The binder covers a strand-rich face of a lipocalin-like domain-containing protein from Segatella hominis, where aromatic and other nonpolar side chains are bordered by polar loops. The binder is a nanobody (VHH) of 114 residues. All structures and outcomes below are model predictions, and none has been checked by experiment.

Target: MRNSLIIALVFLLSMTCHAQKISISDFVGKTWVADSGYDGCGNIDWNIVFSAKSSEHKFVGKSDNKVSVFTYNTYLCSYNPEKYEASLLGNTNGKYIVFERKYTYKGKEYEDFFCGELLSLESNRLTIRMKHSTILFIAK

Starting nanobody: QVQLVESGGGLVQAEGSLRLSCLVSGDRFNIPFKGWYRQAPGKQREFVARIDIDGSTSYADSVRGRFTISKDNSKKTLYLQMGSLQPEDTAVYYCRLIPPDGYWGQGTQVTVSS

Structure prediction before any mutation:
């Protein structure tokens, strides 16, 4: 009897965790500012502006105010991604977010790919778990 | 799995030079920024230099003109050429991938004697 109640409770908690859906449309129209402590030395600001299929990442050096801007192909997916999958570009729902861009440096092509787990989205707060950090973004 | 391995530290006399290297293992060398930071005894870790994936660089005021950051994408290696070294440059030097990974190396000691 107790084991059945415990199993039912765990199942209910699992169901509540899977009830929320996050869409890129929840991010659009805002500038998402990474919390000031994310880089451990406080020397660079990171802001993201989302579109349906892309995100613009703006970095500002705190000591020199130098601005760098990169635009990434961006989609959500329901499983933990290991690589960029071009056929998924346009997916706007899921628990994971993918960022990818290609660039040329000294005559060779390279790919910048990274991803994270969307842990929570509340009002103006977005928490993303990256490989070695969990980052809080605050909307403006 | 990403690992950062710093090397090239050591003991050097004032006005001397050192070249630090950071080998990035794994597939994350091609990220927006790579940088050098340092931590002197009893102080907070501080920014030294960074380079973006397009080759643009930035420096802390205290090292501008004396230090040069560079990278070699084919060798997955980040460099810091340090010139005109002073005792105040004594620190453990760390390389770092910036962002999203937020990963640090183990550091290499640089000691500048007067």
């Amino acid at each position: 009897m107790r084991n059945s109640l415990i199993i039912a409770l765990v199942f209910l908690l699992s169901m509540t965790c899977h009830a929320q859906k996050i869409s890129i449309s929840d991010f659009v129209g805002k500038t998402w500012v990474a919390d000031s402590g994310y880089d451990g030395c406080g020397n660079i600001d990171w802001n993201i502006v989302f579109s349906a299929k892309s995100s613009e990442h703006k970095f500002v050096g705190k000591s020199d105010n130098k601005v760098s801007v990169f635009t990434y192909n961006t989609y959500l997916c329901s499983y933990n991604p290991e690589k960029y999958e071009a056929s998924l570009l346009g997916n706007t729902n899921g628990k994971y977010i993918v960022f990818e861009r290609k660039y040329t440096y000294k005559g060779k092509e390279y790919e910048d790919f990274f991803c994270g787990e969307l842990l929570s989205l509340e009002s103006n707060r977005l928490t993303i778990r990256m490989k070695h950090s969990t980052i809080l973004f605050i909307a403006k | 799995q990403v690992q950062l391995v710093e090397s090239g530290g050591g003991l050097v006399q004032a006005e001397g030079s050192l070249r630090l290297s950071c080998l990035v293992s794994g597939d994350r060398f091609n990220i927006p920024f790579k940088g050098w930071y340092r931590q002197a005894p009893g102080k907070q870790r501080e920014f030294v230099a960074r380079i973006d994936i397009d080759g643009s660089t930035s420096y802390a005021d205290s090292v501008r003109g004396r230090f040069t950051i560079s990278k070699d994408n084919s060798k997955k290696t980040l460099y810091l050429q340090m010139g005109s070294l002073q005792p105040e440059d004594t620190a453990v030097y760390y390389c770092r991938l910036i962002p999203p990974d937020g990963y640090w190396g183990q550091g290499t000691q640089v000691t500048v004697s007067s």

Numbering is sequential along each chain, not by an antibody scheme. Every replacement is in the binder and is made on the current lead, initially the starting nanobody.

## Design 1

p.Arg28Leu+p.Ile53Phe+p.Pro100Phe alters all three CDRs. Arg28 hydrogen-bonds to the backbone of target Phe113, and Ile53 rests on target Phe70 and Tyr103. Pro100 touches target Trp46, Phe114 and Met130, and its backbone bonds to target Ser133.

Predicted affinity is far lower, and the design is dropped. No reliable binding mode emerges. The phenylalanines may crowd the interface, but no single replacement can be blamed.

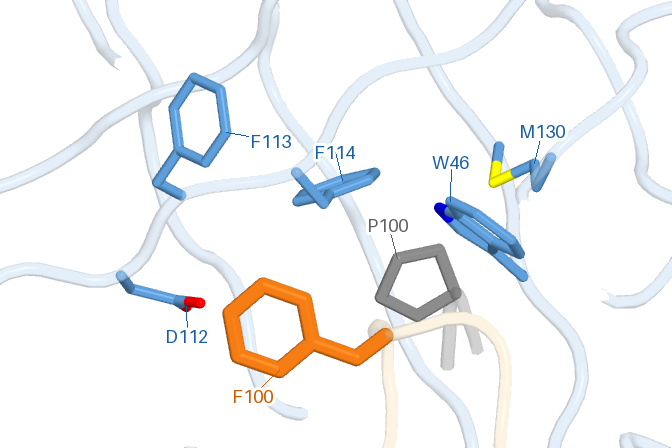
p.Pro100Phe near target Trp46, Phe114 and Met130, with the old side chain gray, the new one orange and target residues blue. Each close-up shows one of several predicted models, with close polar atoms joined by dashes; the description keeps to bonds found in a majority of the models.

## Design 2

p.Pro99Phe replaces a CDR3 proline lying against target Tyr38, Trp46 and Phe59.

The design performs about equally in silico, so the lead stays. Phe99 trades target Tyr38 for Phe114, while binder Pro32 loses target Phe59 and binder Pro100 loses target Met130 and Ser133. Gains and losses plausibly cancel.

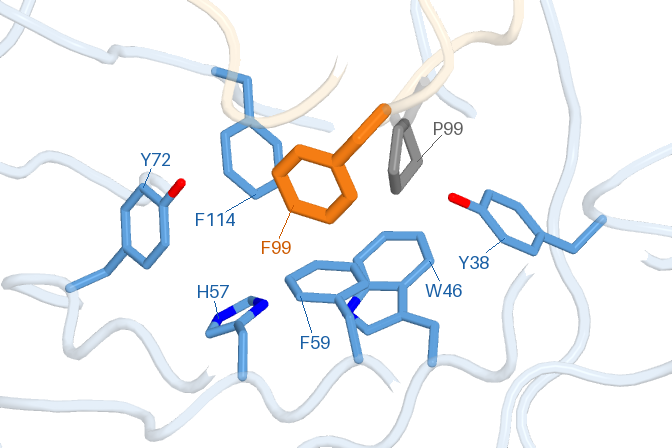
p.Pro99Phe among target Tyr38, Trp46, Phe59 and Phe114.

## Design 3

p.Arg96Gln removes a CDR3 arginine that engages target Asp39 through packing, a salt bridge and a hydrogen bond to its backbone.

This is expected neither to help nor to hurt, and is not retained. Gln96 only grazes target Asp39, and binder Asp54 loses its salt bridge to target Arg101, suggesting that neither ion pair is essential.

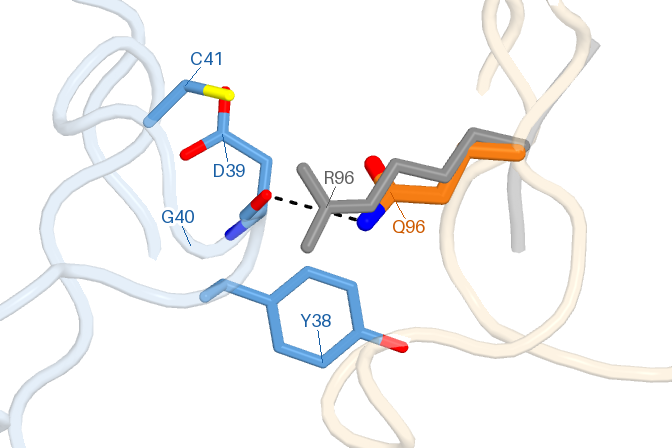
p.Arg96Gln beside target Tyr38, Asp39, Gly40 and Cys41.

## Design 4

In p.Arg50Ile+p.Ile53Phe+p.Pro100Thr, CDR2 loses Arg50, which lies on target Ile44 and pairs with target Asp64, and Ile53, which meets target Phe70 and Tyr103. CDR3 loses Pro100, the partner of target Trp46, Phe114, Met130 and Ser133.

The combination badly underperforms in silico and is discarded, with no dependable placement on the target. Sharing p.Ile53Phe with design 1 makes bulk there a suspect, but both designs also replace Pro100.

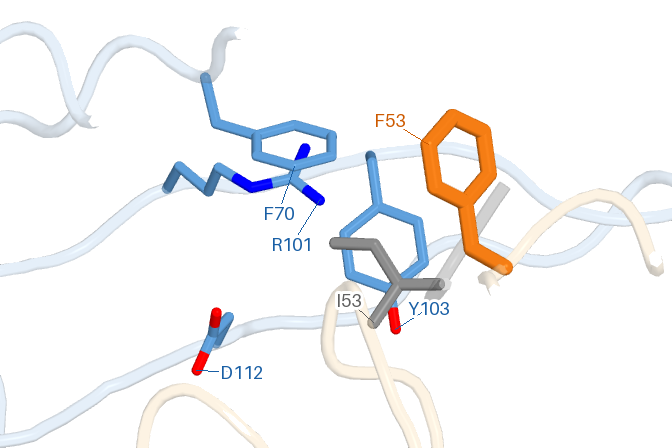
p.Ile53Phe near target Phe70, Arg101, Tyr103 and Asp112.

## Design 5

p.Arg50Val alone replaces the arginine that spans target Ile44 and Asp64.

The result is inferior by the score, leaving the lead unchanged. Val50 scarcely reaches target Ile44 and cannot form a salt bridge. Arginine probably suits the site because its long stem covers nonpolar surface while its tip reaches a polar loop.

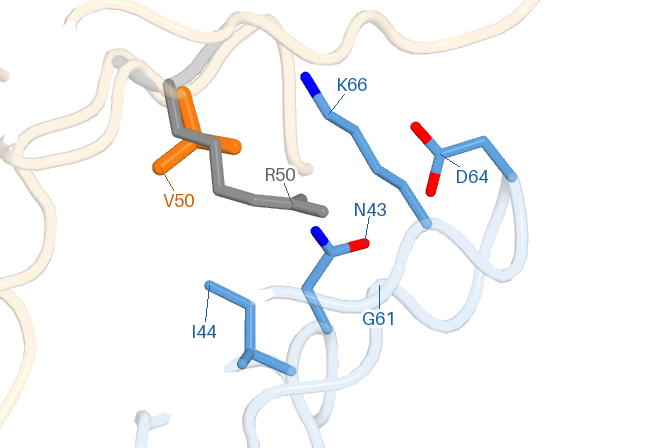
p.Arg50Val with target Asn43, Ile44 and Asp64.

## Design 6

p.Phe33Leu shrinks a CDR1 side chain that contacts target Ile44, Phe59, Ser68 and Phe70.

Predicted affinity is about the same, and the replacement is set aside. Leu33 keeps only target Phe59, and the salt bridge from binder Asp54 lapses. A new hydrogen bond from binder Asn30 to the backbone of target Glu111 may partly compensate.

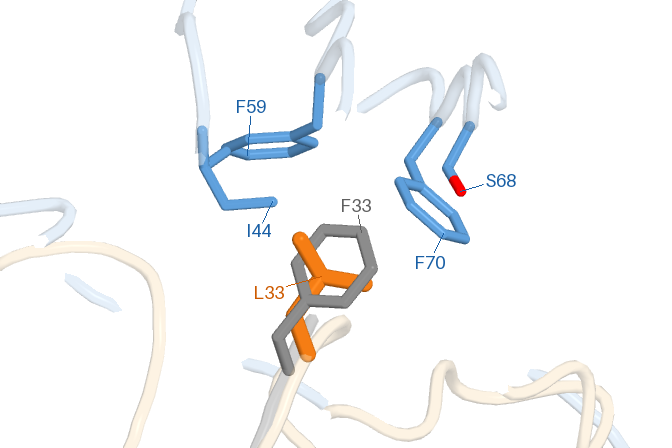
p.Phe33Leu with target Ile44, Phe59, Ser68 and Phe70.

## Design 7

p.Asn30Ser+p.Asp54Glu+p.Gly102Leu changes each CDR. Asn30 hydrogen-bonds to target Tyr103 and touches target Tyr110, Asp54 pairs with target Arg101, and Gly102 has no persistent partner.

This design outperforms the current lead in silico and replaces it. Ser30 makes only glancing contacts, Glu54 keeps the salt bridge, and Leu102 meets target His132. Binder Ile98 gains target Ile44, although several contacts disappear, including the salt bridge from binder Arg50. Added nonpolar packing may explain the gain, but no replacement is isolated.

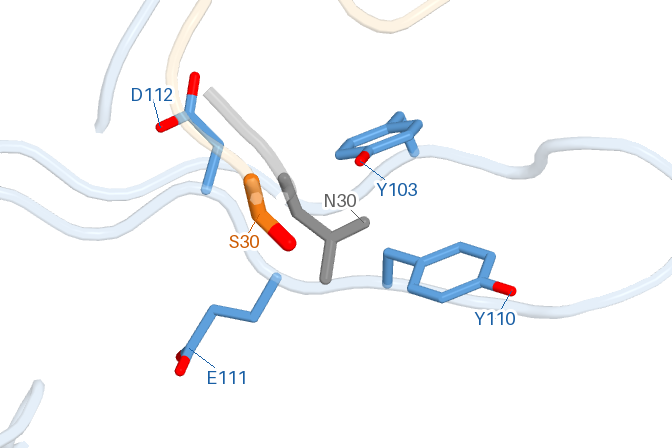
p.Asn30Ser near target Tyr103, Tyr110, Glu111 and Asp112.

## Design 8

p.Ile53Val trims the CDR2 residue resting on target Phe70 and Tyr103.

The replacement is expected to help and is carried forward. Val53 keeps only target Tyr103, but binder Ser30 now hydrogen-bonds to that tyrosine and binder Glu54 packs against it. Binder Pro32 also gains target Phe114. The smaller side chain may let its neighbours settle closer.

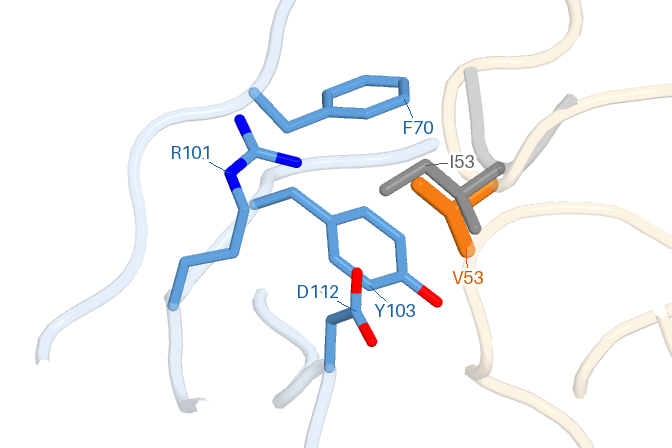
p.Ile53Val beside target Phe70, Arg101 and Tyr103.

## Design 9

p.Ser30Asp+p.Ile31Val+p.Pro32Ser rewrites a stretch of CDR1. Ser30 bonds to and packs against target Tyr103, Ile31 brushes target Asp112 and Phe113, and Pro32 lies on target Phe59, Asp112 and Phe114.

Far inferior by the score, the design is abandoned. The binder shifts: Val31 meets target Tyr103, Tyr105 and Tyr110, Asp30 skims the latter two, and Ser32 has no stable contact. Despite new contacts elsewhere, binder Phe33 leaves target Ile44, Phe59 and Phe70. Lost hydrophobic anchoring is a likely cause, though the replacements cannot be separated.

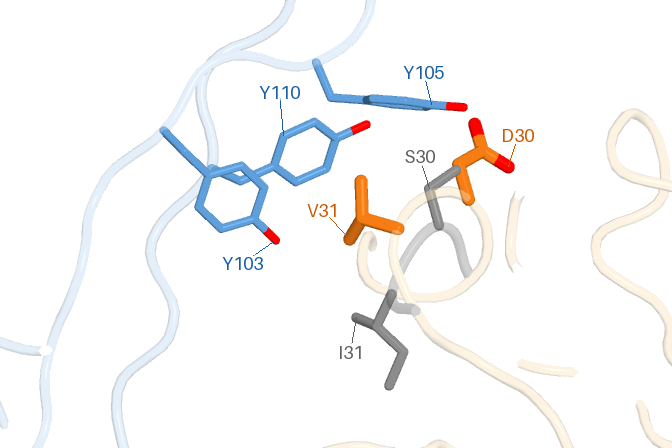
p.Ser30Asp and p.Ile31Val near target Tyr103, Tyr105 and Tyr110, with the old binder laid onto the new pose.

## Design 10

p.Phe29Ser+p.Pro32Phe+p.Pro99Gly involves CDR1 and CDR3. Phe29 has no lasting target contact, Pro32 touches target Phe59, Asp112 and Phe114, and Pro99 touches target Trp46 and Phe59.

Predicted affinity is higher, making this the current lead. Phe32 packs against target Trp46, Phe59 and Phe114, the Gly99 backbone bonds to target Tyr38, and Ser29 stays unengaged. Binder Ser30 switches from target Tyr103 to Asp112 and Phe114, binder Arg50 regains its salt bridge, and binder Phe33 loses target Phe70. Glycine may free room for the new ring in the aromatic cluster, although individual contributions are unknown.

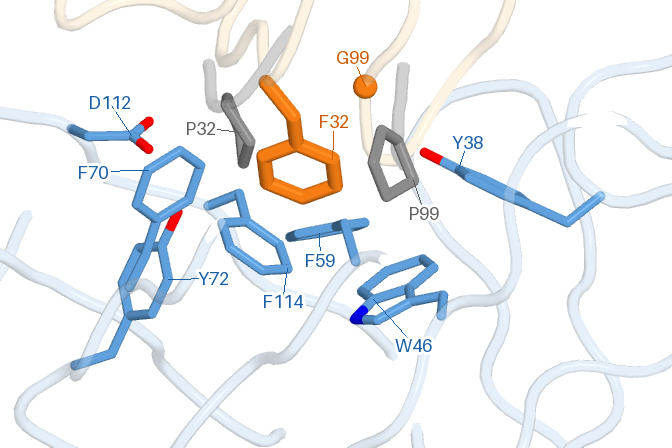
p.Pro32Phe and p.Pro99Gly with target Tyr38, Trp46, Phe59 and Phe114.

## Design 11

p.Ser29Thr+p.Val53Thr+p.Asp101Glu makes a modest change in each CDR. Ser29 lacks a partner, Val53 now contacts both target Phe70 and Tyr103, and Asp101 packs and hydrogen-bonds along the target's Lys131–Ser133 loop.

The design is comparable by the score and is not adopted. Thr29 remains free, Thr53 exchanges target Phe70 for a hydrogen bond to target Arg101, and Glu101 holds the same loop. Binder Asn73 loses a hydrogen bond to target Tyr110. Largely conserved shape and charge probably explain the tie.

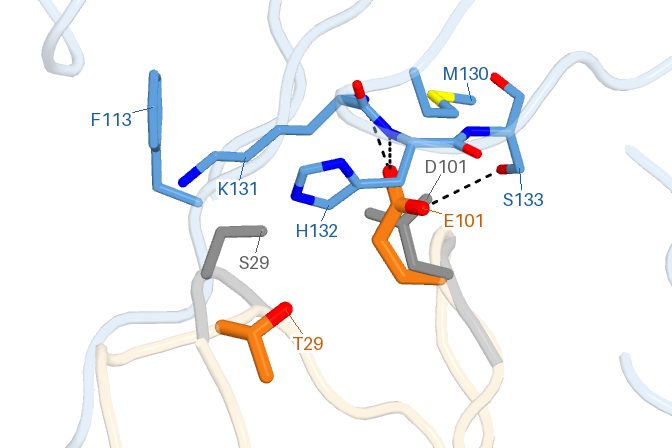
p.Asp101Glu and p.Ser29Thr, shown with target Phe113, Lys131, His132 and Ser133.

## Design 12

p.Pro100Gly removes the CDR3 ring that sits on target Phe114 and Met130, at a residue whose backbone bonds to target Ser133.

This is expected to hurt, so proline stays. Gly100 makes only faint contact with target Phe114 and Met130, and binder Leu102 loses target Asp39. Proline likely supplies both packing and loop rigidity.

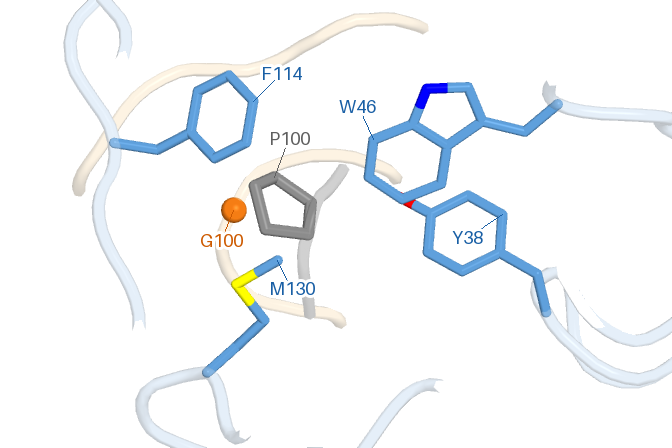
p.Pro100Gly near target Trp46, Phe114 and Met130.

## Design 13

In p.Ser30Thr+p.Pro100Glu+p.Leu102His, the outgoing Ser30 bonds to target Asp112 and touches target Phe114. Pro100 engages target Phe114, Met130 and Ser133, and Leu102 now lies on target Tyr38 and Asp39.

The design underperforms in silico and goes no further. Each new residue keeps its predecessor's partners; Thr30 hydrogen-bonds to the backbone of target Phe113 instead of to Asp112, and His102 adds a bond to the backbone of target Tyr38. Binder Asp101 loses part of its hold on target Lys131 and Ser133. The contacts hardly explain the decline, though charge against nonpolar surface at position 100 could contribute.

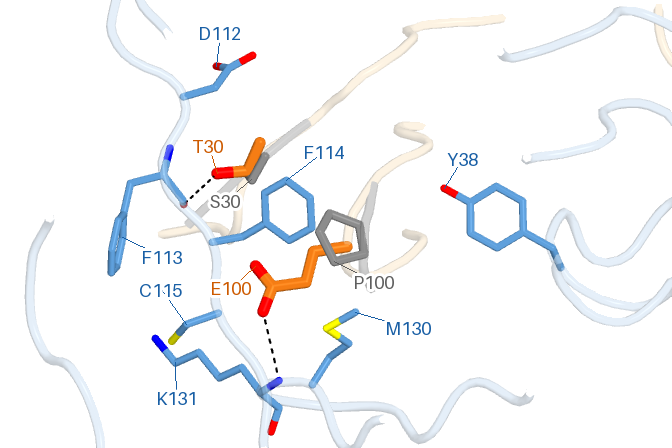
p.Pro100Glu and p.Ser30Thr with target Asp112, Phe113, Phe114 and Met130.

## Design 14

p.Asp101Leu replaces the CDR3 aspartate that touches target Lys131 and His132 and hydrogen-bonds to the backbone of target His132 and to both backbone and side chain of target Ser133.

Predicted affinity is lower, and the lead is kept. Leu101 retains only packing on target His132, and binder Asp52 loses its bond to target Ser68. The loop apparently needs hydrogen-bond acceptors, which aspartate and glutamate offer and a leucine side chain lacks.

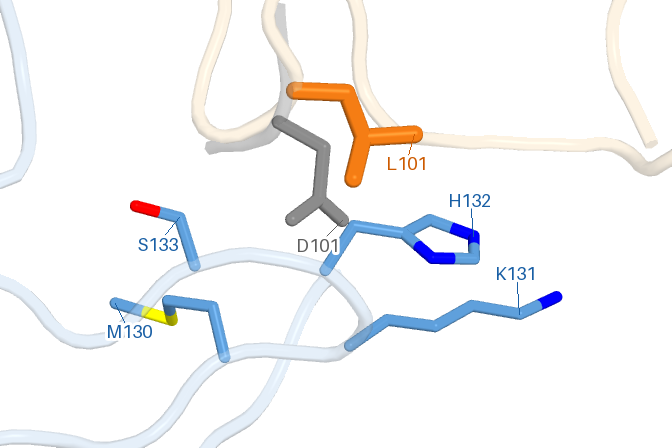
p.Asp101Leu beside target Lys131, His132 and Ser133.

## Design 15

p.Thr57Gln changes a CDR2 residue whose backbone hydrogen-bonds to target Lys66.

No difference of note appears in silico, and threonine remains. Gln57 makes the same bond, presumably because it does not depend on the side chain.

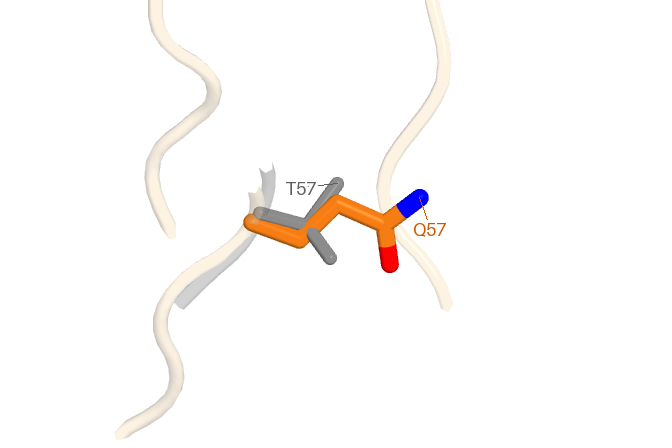
p.Thr57Gln, with no target residue close enough to be drawn.

## The resulting binder

The overall best is design 10, which accumulates p.Phe29Ser+p.Asn30Ser+p.Pro32Phe+p.Ile53Val+p.Asp54Glu+p.Pro99Gly+p.Gly102Leu. Its predicted affinity is far higher than that of the starting nanobody, and its interface is modelled with confidence.

Final nanobody: QVQLVESGGGLVQAEGSLRLSCLVSGDRSSIFFKGWYRQAPGKQREFVARIDVEGSTSYADSVRGRFTISKDNSKKTLYLQMGSLQPEDTAVYYCRLIGPDLYWGQGTQVTVSS

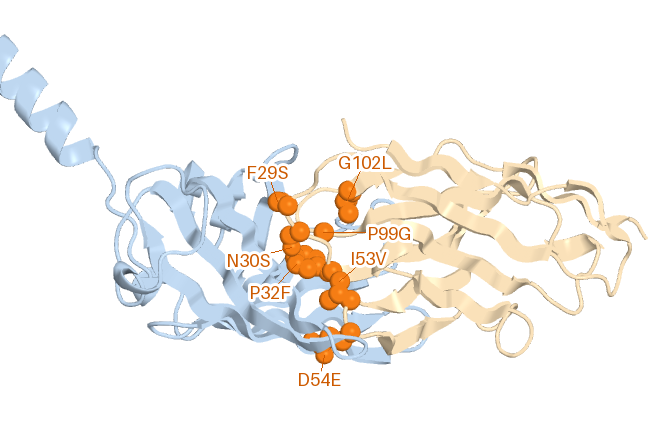
The final complex, with the target pale blue, the binder pale orange and side chains that differ from the start as orange spheres.

The predictions favor nonpolar cover for the target's Trp46, Phe59 and Phe114, supplied by binder Phe32 in combination with Gly99 and supported by Phe33, where leucine is tolerated. They also favor proline at binder position 100 against target Phe114 and Met130, and a small branched residue at 53 beside target Tyr103. Toward the polar margins, they favor a carboxylate at binder position 101 for the target's Lys131–Ser133 loop and a long arginine at 50 across target Ile44 and Asp64. Binder positions 57 and 96 appear more permissive.

The predictions disfavor shortening binder Arg50 to valine, replacing Pro100 with glycine, and putting leucine at 101. Phenylalanine at 53 and a more polar stretch at 30–32 also warrant caution, although both appear only in combined replacements.